The target was a bacterial DUF721 domain-containing protein.

Target sequence: MQKISGILSKLLKQYGLEGKMLEYTMADKWEAIVGNTIATHTCPAGIRYKKLYILVDSPVWVQEMSFYKDELIEKVNNYFGKKIINDVYLKTGNILNGK

Starting antibody Fv, numbered sequentially along each chain: VH: QVQLQESGAGLVKPSETLSLTCGVAGGLDNFDTYSWIRQPPGKGLEWIGEIYLDGSTNYNPSLKSRVTISVDTSKSQFSLKLSSVTAADTAVYYCARAVLLRIGVFAFLYWGQGTLVTVSS VL: DIQMTQSPSILSASVGDRVTITCRASQSIGTDLAWYQQKPGKAPTLVIYDASTRHSGVPSRFSGTESGTEFTLTISSLQPDDFATYYCQQDRSPPLTFGQGTKLEIK

Structure prediction before any mutation:
């Protein structure tokens, strides 16, 4: 029989709540994580296999942010206090509908 | 409209290398993954591996030592090489594309028609 | 590696029956599960993603549910077009893995 804390953690992972809460928190706190300038041109589109997917409003910003991928990874992981991502994928898209 | 199309030799000799190419109509997407999946006759599906546009790969550990997946962005193609084949590698080979269906959710929405590769001496 | 155990392997049923196919993950995958339908000689097609969401164009008689590591695909009233092989597949972590399949046959 699993301990109570282990059972609760298993239930959260079974329904994907831990993962979806992380994505919700990231979207909700995006400006605090990446700063105002980046946040106004981007939105997070989800995490898969510890890879963060980001929609960006223009190709120029995609190119600029590619030079700062390592710093962006650090900002995200530092905000959450653990290594939740190890890479970033960028593409242009509609950031107003992304969540 | 056909999104993915496999091509390559349908007959391969034992110990040689199986080589397939998948053309992707409409171009490659930086969010998608491009996979090879195989199905031996009368049996289930086995994921071989995937590639991202940047060349990053994940391979099935059971095949990893024999598999190479590569991408040619200028031709909108990705390819499979499986070395040292045996009769156990006889299967229908599919290329497949996993896409973002909604925030944080991916699935294999697009599959090629599949191509039978027979390993025969 | 995450193993997907699917049951039954073969399911015989008649048109109009309600059928349920079960898939169990060897560890937690959240809702990162898809169901595919495959007809002989054809590629698989997406039926359900995110454990319970029907793909566009899939009839409402198809539904998916999850409880812990157990996932079900239900067809509430079988139609002739539904006789096929069904696969579950986890998208949580590589290697991506499929259940061994359930062949749904006419009784």

All structures and binding outcomes described here were computed predictions, and none came from an assay.

The first variant, heavy E50->V + heavy F106->S, scored far below the starting design, which remained the incumbent. Heavy F106 in CDR-H3 had rested against target R48 and Y53, while heavy E50 in CDR-H2 had only grazed target Y49. Without them the antibody could not be placed reliably. An aromatic ring suits the flat faces of arginine and tyrosine, so its loss was a plausible cause, but the two edits were not separated.

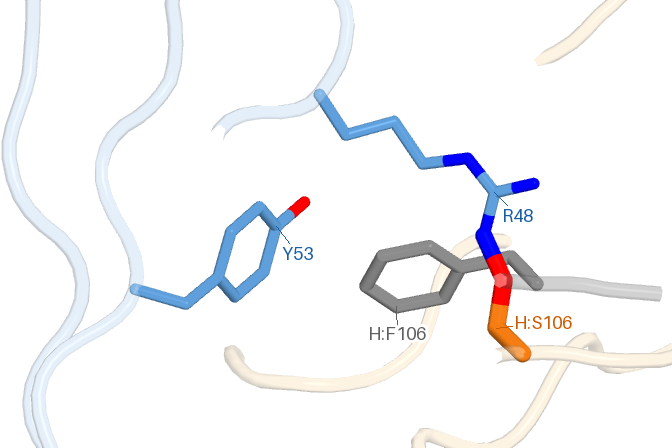
Heavy F106->S beside target R48 and Y53, with the old side chain in gray, the new one in orange and target residues in blue. In every panel, a dashed line is a polar contact in that particular model; the text counts only contacts that most of the models share.

With heavy L28->F, predicted affinity rose, and the variant became the incumbent. Neither side chain at this CDR-H1 position made lasting contact with the target, though heavy Y52 gained a hydrogen bond to target Y53. The larger ring may have adjusted the neighboring loops, but no direct contact explained the gain.

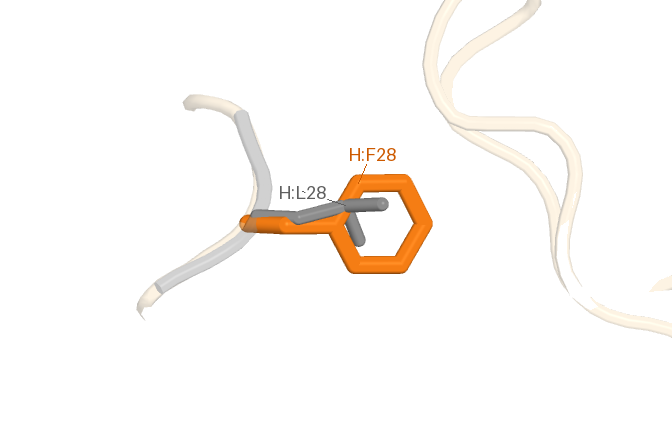
Heavy L28->F, with no target residue near enough to draw.

Heavy N58->W underperformed the incumbent by a wide margin in silico and was dropped. The CDR-H2 asparagine had just brushed target Y49, and with tryptophan no dependable binding arrangement emerged. There may have been too little room for an indole ring.

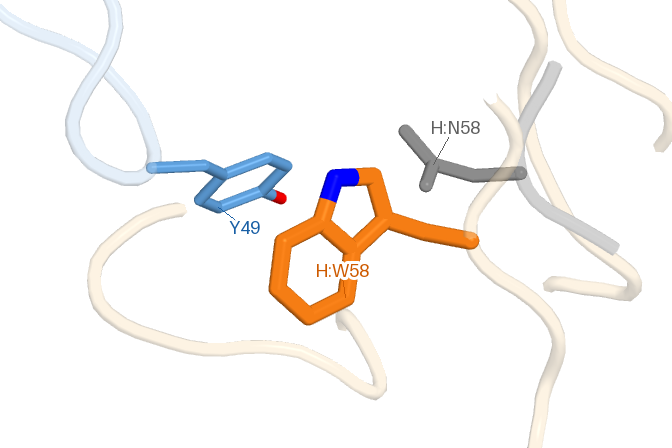
Heavy N58->W beside target Y49.

Light D91->S lowered predicted affinity, so the incumbent stood. The CDR-L3 aspartate had formed a salt bridge with target R48, whereas neutral serine only skimmed target R48 and Y49. The hydrogen bond from heavy Y52 to target Y53 also disappeared, as did the packing of light L96 against target Y49. Removing a partner for the arginine's positive charge probably loosened the surrounding patch.

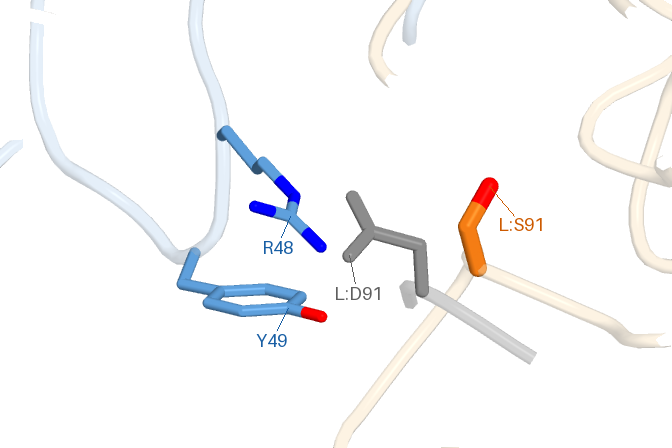
Light D91->S beside target R48 and Y49.

Predicted affinity with heavy D54->W fell far below the incumbent's, and the edit was discarded. This CDR-H2 aspartate had sat near the like-charged target D87, but it had also hydrogen-bonded to target Y89 and packed against it. Tryptophan instead lay against target A45, G46, Y53 and L55, with the antibody docked differently. Any relief of charge repulsion was apparently outweighed by losing the original arrangement.

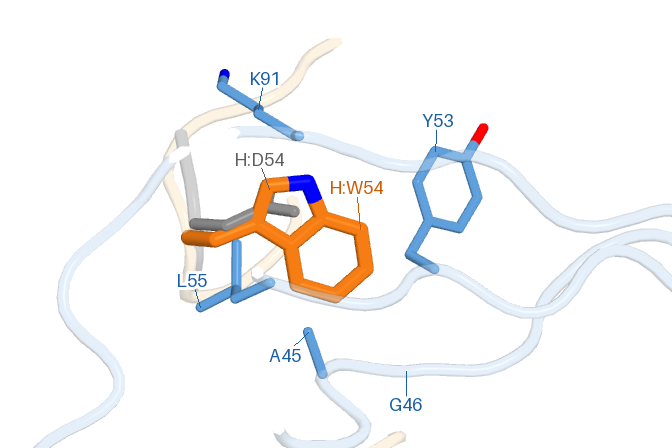
Heavy D54->W with target A45, G46, Y53, L55 and K91, the old binder overlaid on the new pose.

Heavy A98->E + light R92->Y scored far below the incumbent, and neither edit was kept. Heavy A98 in CDR-H3 had lightly touched target R48, as light R92 in CDR-L3 had target Y49. The variant gave no trustworthy complex, so its contacts could not show which edit was responsible.

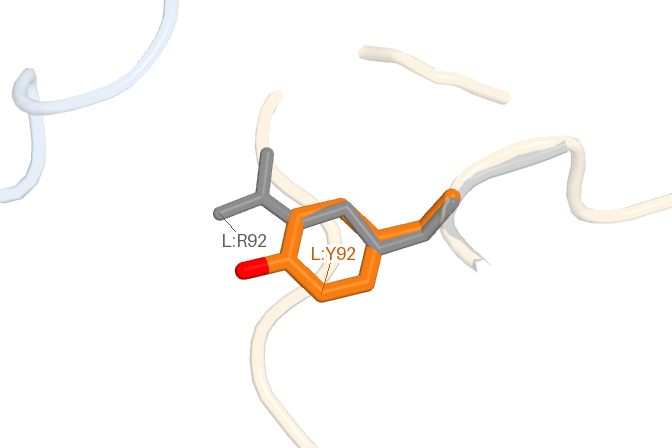
Light R92->Y, with the variant overlaid on the earlier design's pose and no target residue near enough to draw.

Heavy F106->V made predicted affinity fall steeply, leaving the incumbent in place. Once valine replaced the ring that had lain against target R48 and Y53, the antibody had no well-defined position. Because this edit came alone, it suggested that hydrophobicity was insufficient here and that phenylalanine's reach and flat shape mattered.

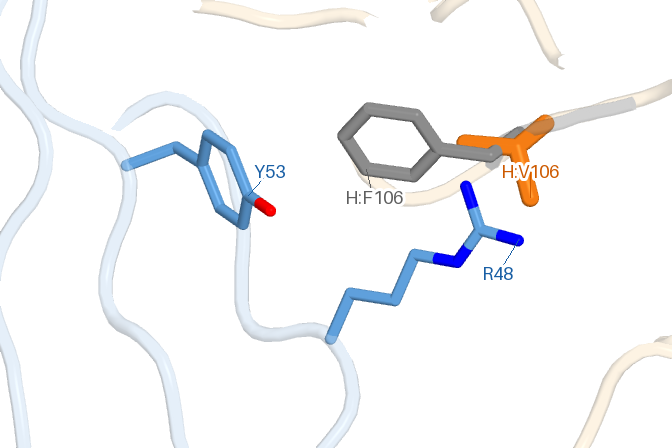
Heavy F106->V beside target R48 and Y53.

Light L96->S outperformed the incumbent in silico and was carried forward. The CDR-L3 leucine had packed against target Y49, which serine scarcely reached. Around it, heavy E50 gained a salt bridge with target R48, heavy Y52 a hydrogen bond to that arginine, and light D91 a hydrogen bond to target Y49. Heavy T33 lost its hydrogen bond to target R48. The smaller, polar side chain seemed to let these target residues settle into a more favorable polar network.

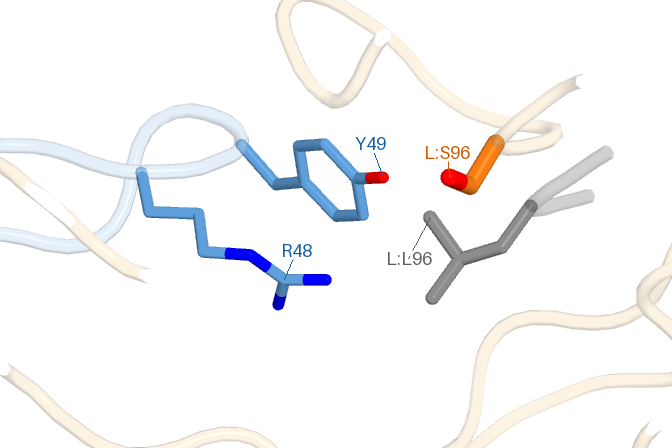
Light L96->S beside target R48 and Y49.

For heavy L53->Y + heavy R102->S, predicted affinity was higher, and both edits entered the incumbent. In CDR-H2, heavy L53 had made no persistent contact, but the tyrosine packed against target Y89. Its neighbor, heavy Y52, also gained packing against target Y53. Heavy position 102 in CDR-H3 held no steady contact before or after. Added aromatic packing was a reasonable explanation, although neither edit could be credited alone.

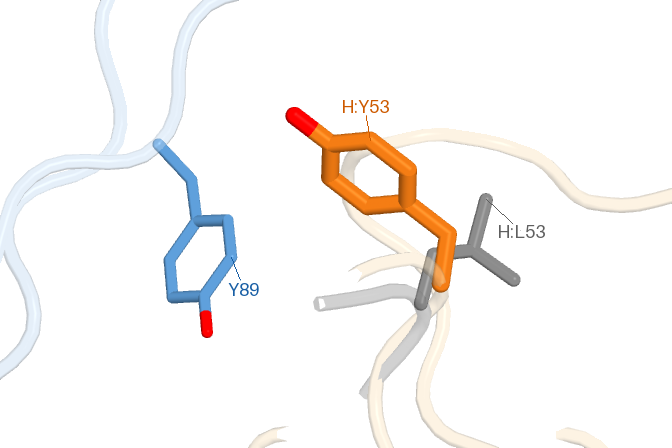
Heavy L53->Y beside target Y89.

Light R92->Y by itself left predicted affinity about level with the incumbent's and was not adopted. Arginine had made glancing contact with target G16, G19 and Y49, and tyrosine did likewise with target E18 and Y49. This tolerance pointed toward heavy A98->E as the trouble in the earlier pair, with the caveat that the incumbent had since changed.

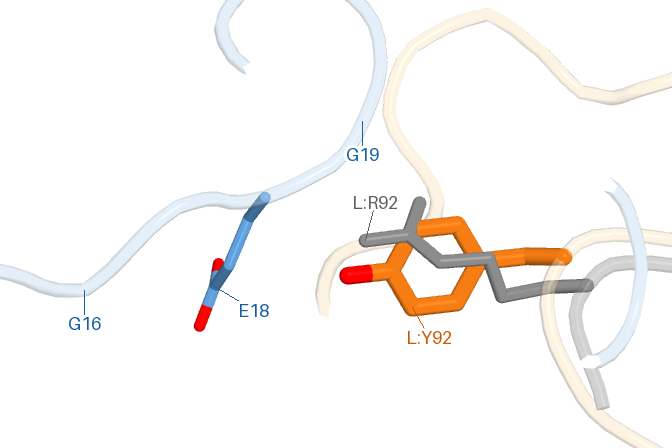
Light R92->Y beside target G16, E18 and G19.

Heavy N30->M + light S93->V scored below the incumbent and was set aside. Heavy N30 in CDR-H1 had hydrogen-bonded to the backbone of target L90, whereas methionine, lacking the side-chain amide, merely brushed target Y89 and L90. Light position 93 in CDR-L3 grazed target Y49 either way. The lost hydrogen bond was the likelier cause, though it was not isolated.

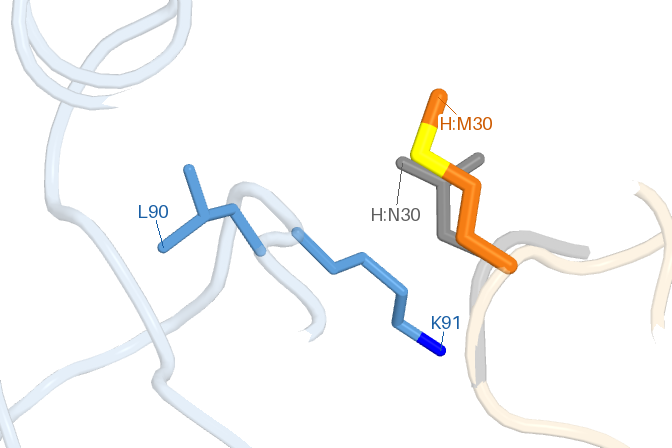
Heavy N30->M beside target L90 and K91.

With heavy F106->Y, predicted affinity was much lower, and the incumbent kept its phenylalanine. Tyrosine still lay against target R48 but no longer against target Y53, and the antibody shifted. Since the edit added only a hydroxyl, the site appeared to have little tolerance for extra length or polarity at the ring's tip.

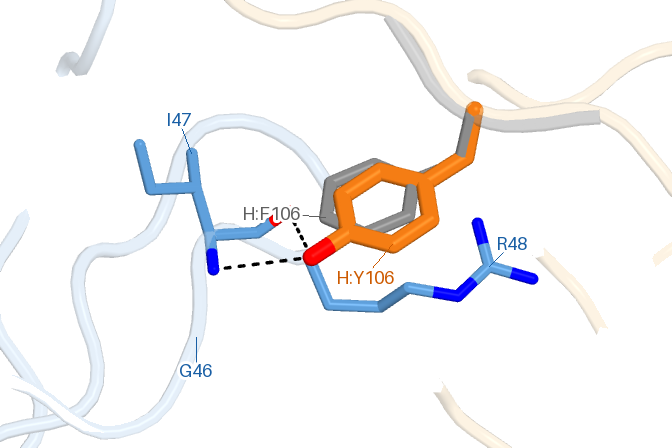
Heavy F106->Y with target G46, I47 and R48, the old binder overlaid on the new pose.

Light D91->S, applied to the updated incumbent, underperformed it in silico and was rejected. By now the aspartate both hydrogen-bonded to and packed against target Y49, besides forming its salt bridge with target R48. Serine retained only a faint touch on target Y49. The salt bridge from heavy E50 had apparently not made light D91 dispensable.

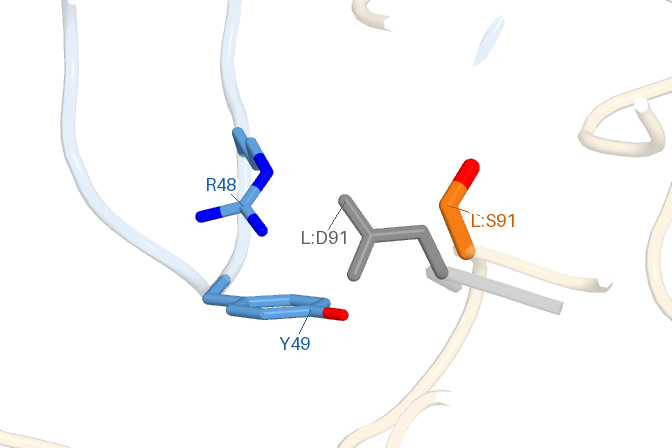
Light D91->S with target R48 and Y49.

Heavy Y53->V + light S96->G brought a fall in predicted affinity, so the incumbent stayed. Valine lost the tyrosine's packing against target Y89. Glycine, like serine, hardly met target Y49, but heavy E50 and light D91 both stopped packing against that residue. Either the missing ring or a more flexible CDR-L3 could have contributed.

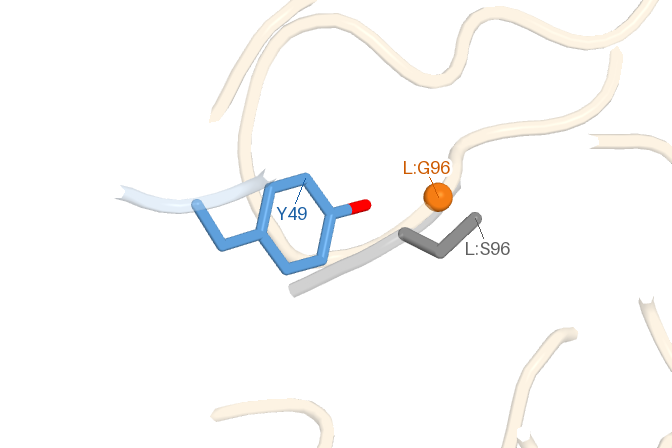
Light S96->G beside target Y49.

Light S96->W scored below the incumbent and was not retained. Where serine had skimmed target Y49, tryptophan pressed against target R48, and the antibody moved. Heavy Y52 gained packing against target R48 and Y49, and heavy D54 a salt bridge with target K51. However, heavy E50 lost both its salt bridge with target R48 and its packing against target Y49, while heavy D29 stopped packing against target K91. The bulky ring seemed to disrupt a network worth more than the new contacts.

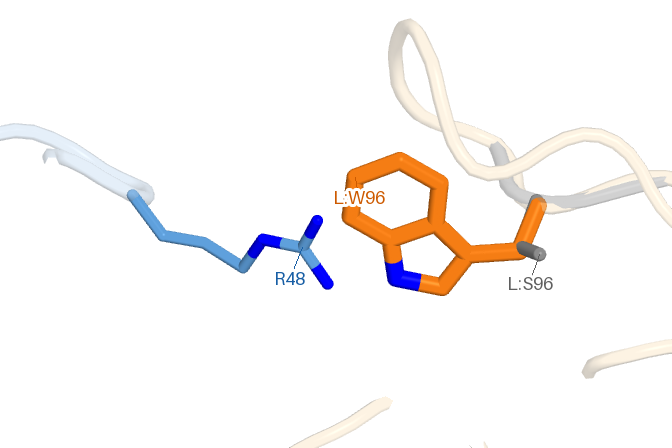
Light S96->W with target R48, the old binder overlaid on the new pose.

The best design overall carried heavy L28->F + heavy L53->Y + heavy R102->S + light L96->S. Its predicted affinity was far higher than the starting design's, and its interface was modelled with confidence.

Final sequence: VH: QVQLQESGAGLVKPSETLSLTCGVAGGFDNFDTYSWIRQPPGKGLEWIGEIYYDGSTNYNPSLKSRVTISVDTSKSQFSLKLSSVTAADTAVYYCARAVLLSIGVFAFLYWGQGTLVTVSS VL: DIQMTQSPSILSASVGDRVTITCRASQSIGTDLAWYQQKPGKAPTLVIYDASTRHSGVPSRFSGTESGTEFTLTISSLQPDDFATYYCQQDRSPPSTFGQGTKLEIK

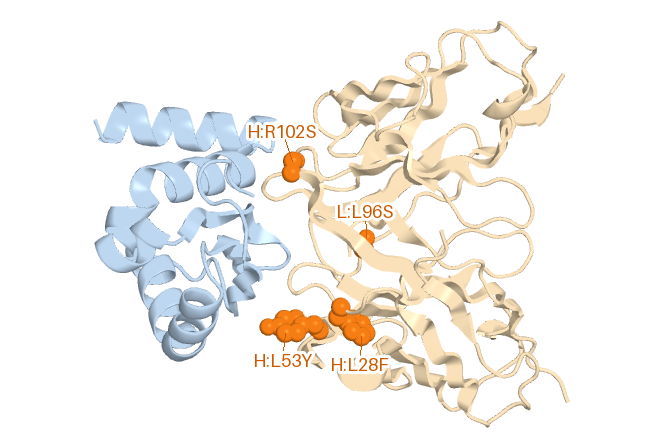
The whole final complex, with the target in pale blue, the binder in pale orange and side chains that differ from the start as orange spheres.

The predictions favored a binder that surrounded target R48 and Y49 with acidic and aromatic groups. That meant acids at heavy 50 and light 91, a hydrogen-bonding tyrosine at heavy 52, and phenylalanine at heavy 106 against target R48 and Y53. At light 96, small, polar serine did better than leucine or tryptophan. Around target Y89 and L90, they favored aspartate at heavy 54 and, on the weaker evidence of paired edits, tyrosine at heavy 53 and asparagine at heavy 30. Phenylalanine at heavy 28 helped without steady target contact.

Other modelled contacts were never tested by an edit. Heavy F31 packed broadly across the target's strands, heavy I103 and G104 engaged target A45, and light P94 rested against target Y49. Salt bridges joined heavy D29 to target K91 and light D50 to target K20.

The predictions disfavored replacing the acid at light 91 with serine, putting tryptophan at heavy 54, heavy 58 or light 96, and exchanging heavy F106 for a smaller residue or even for tyrosine.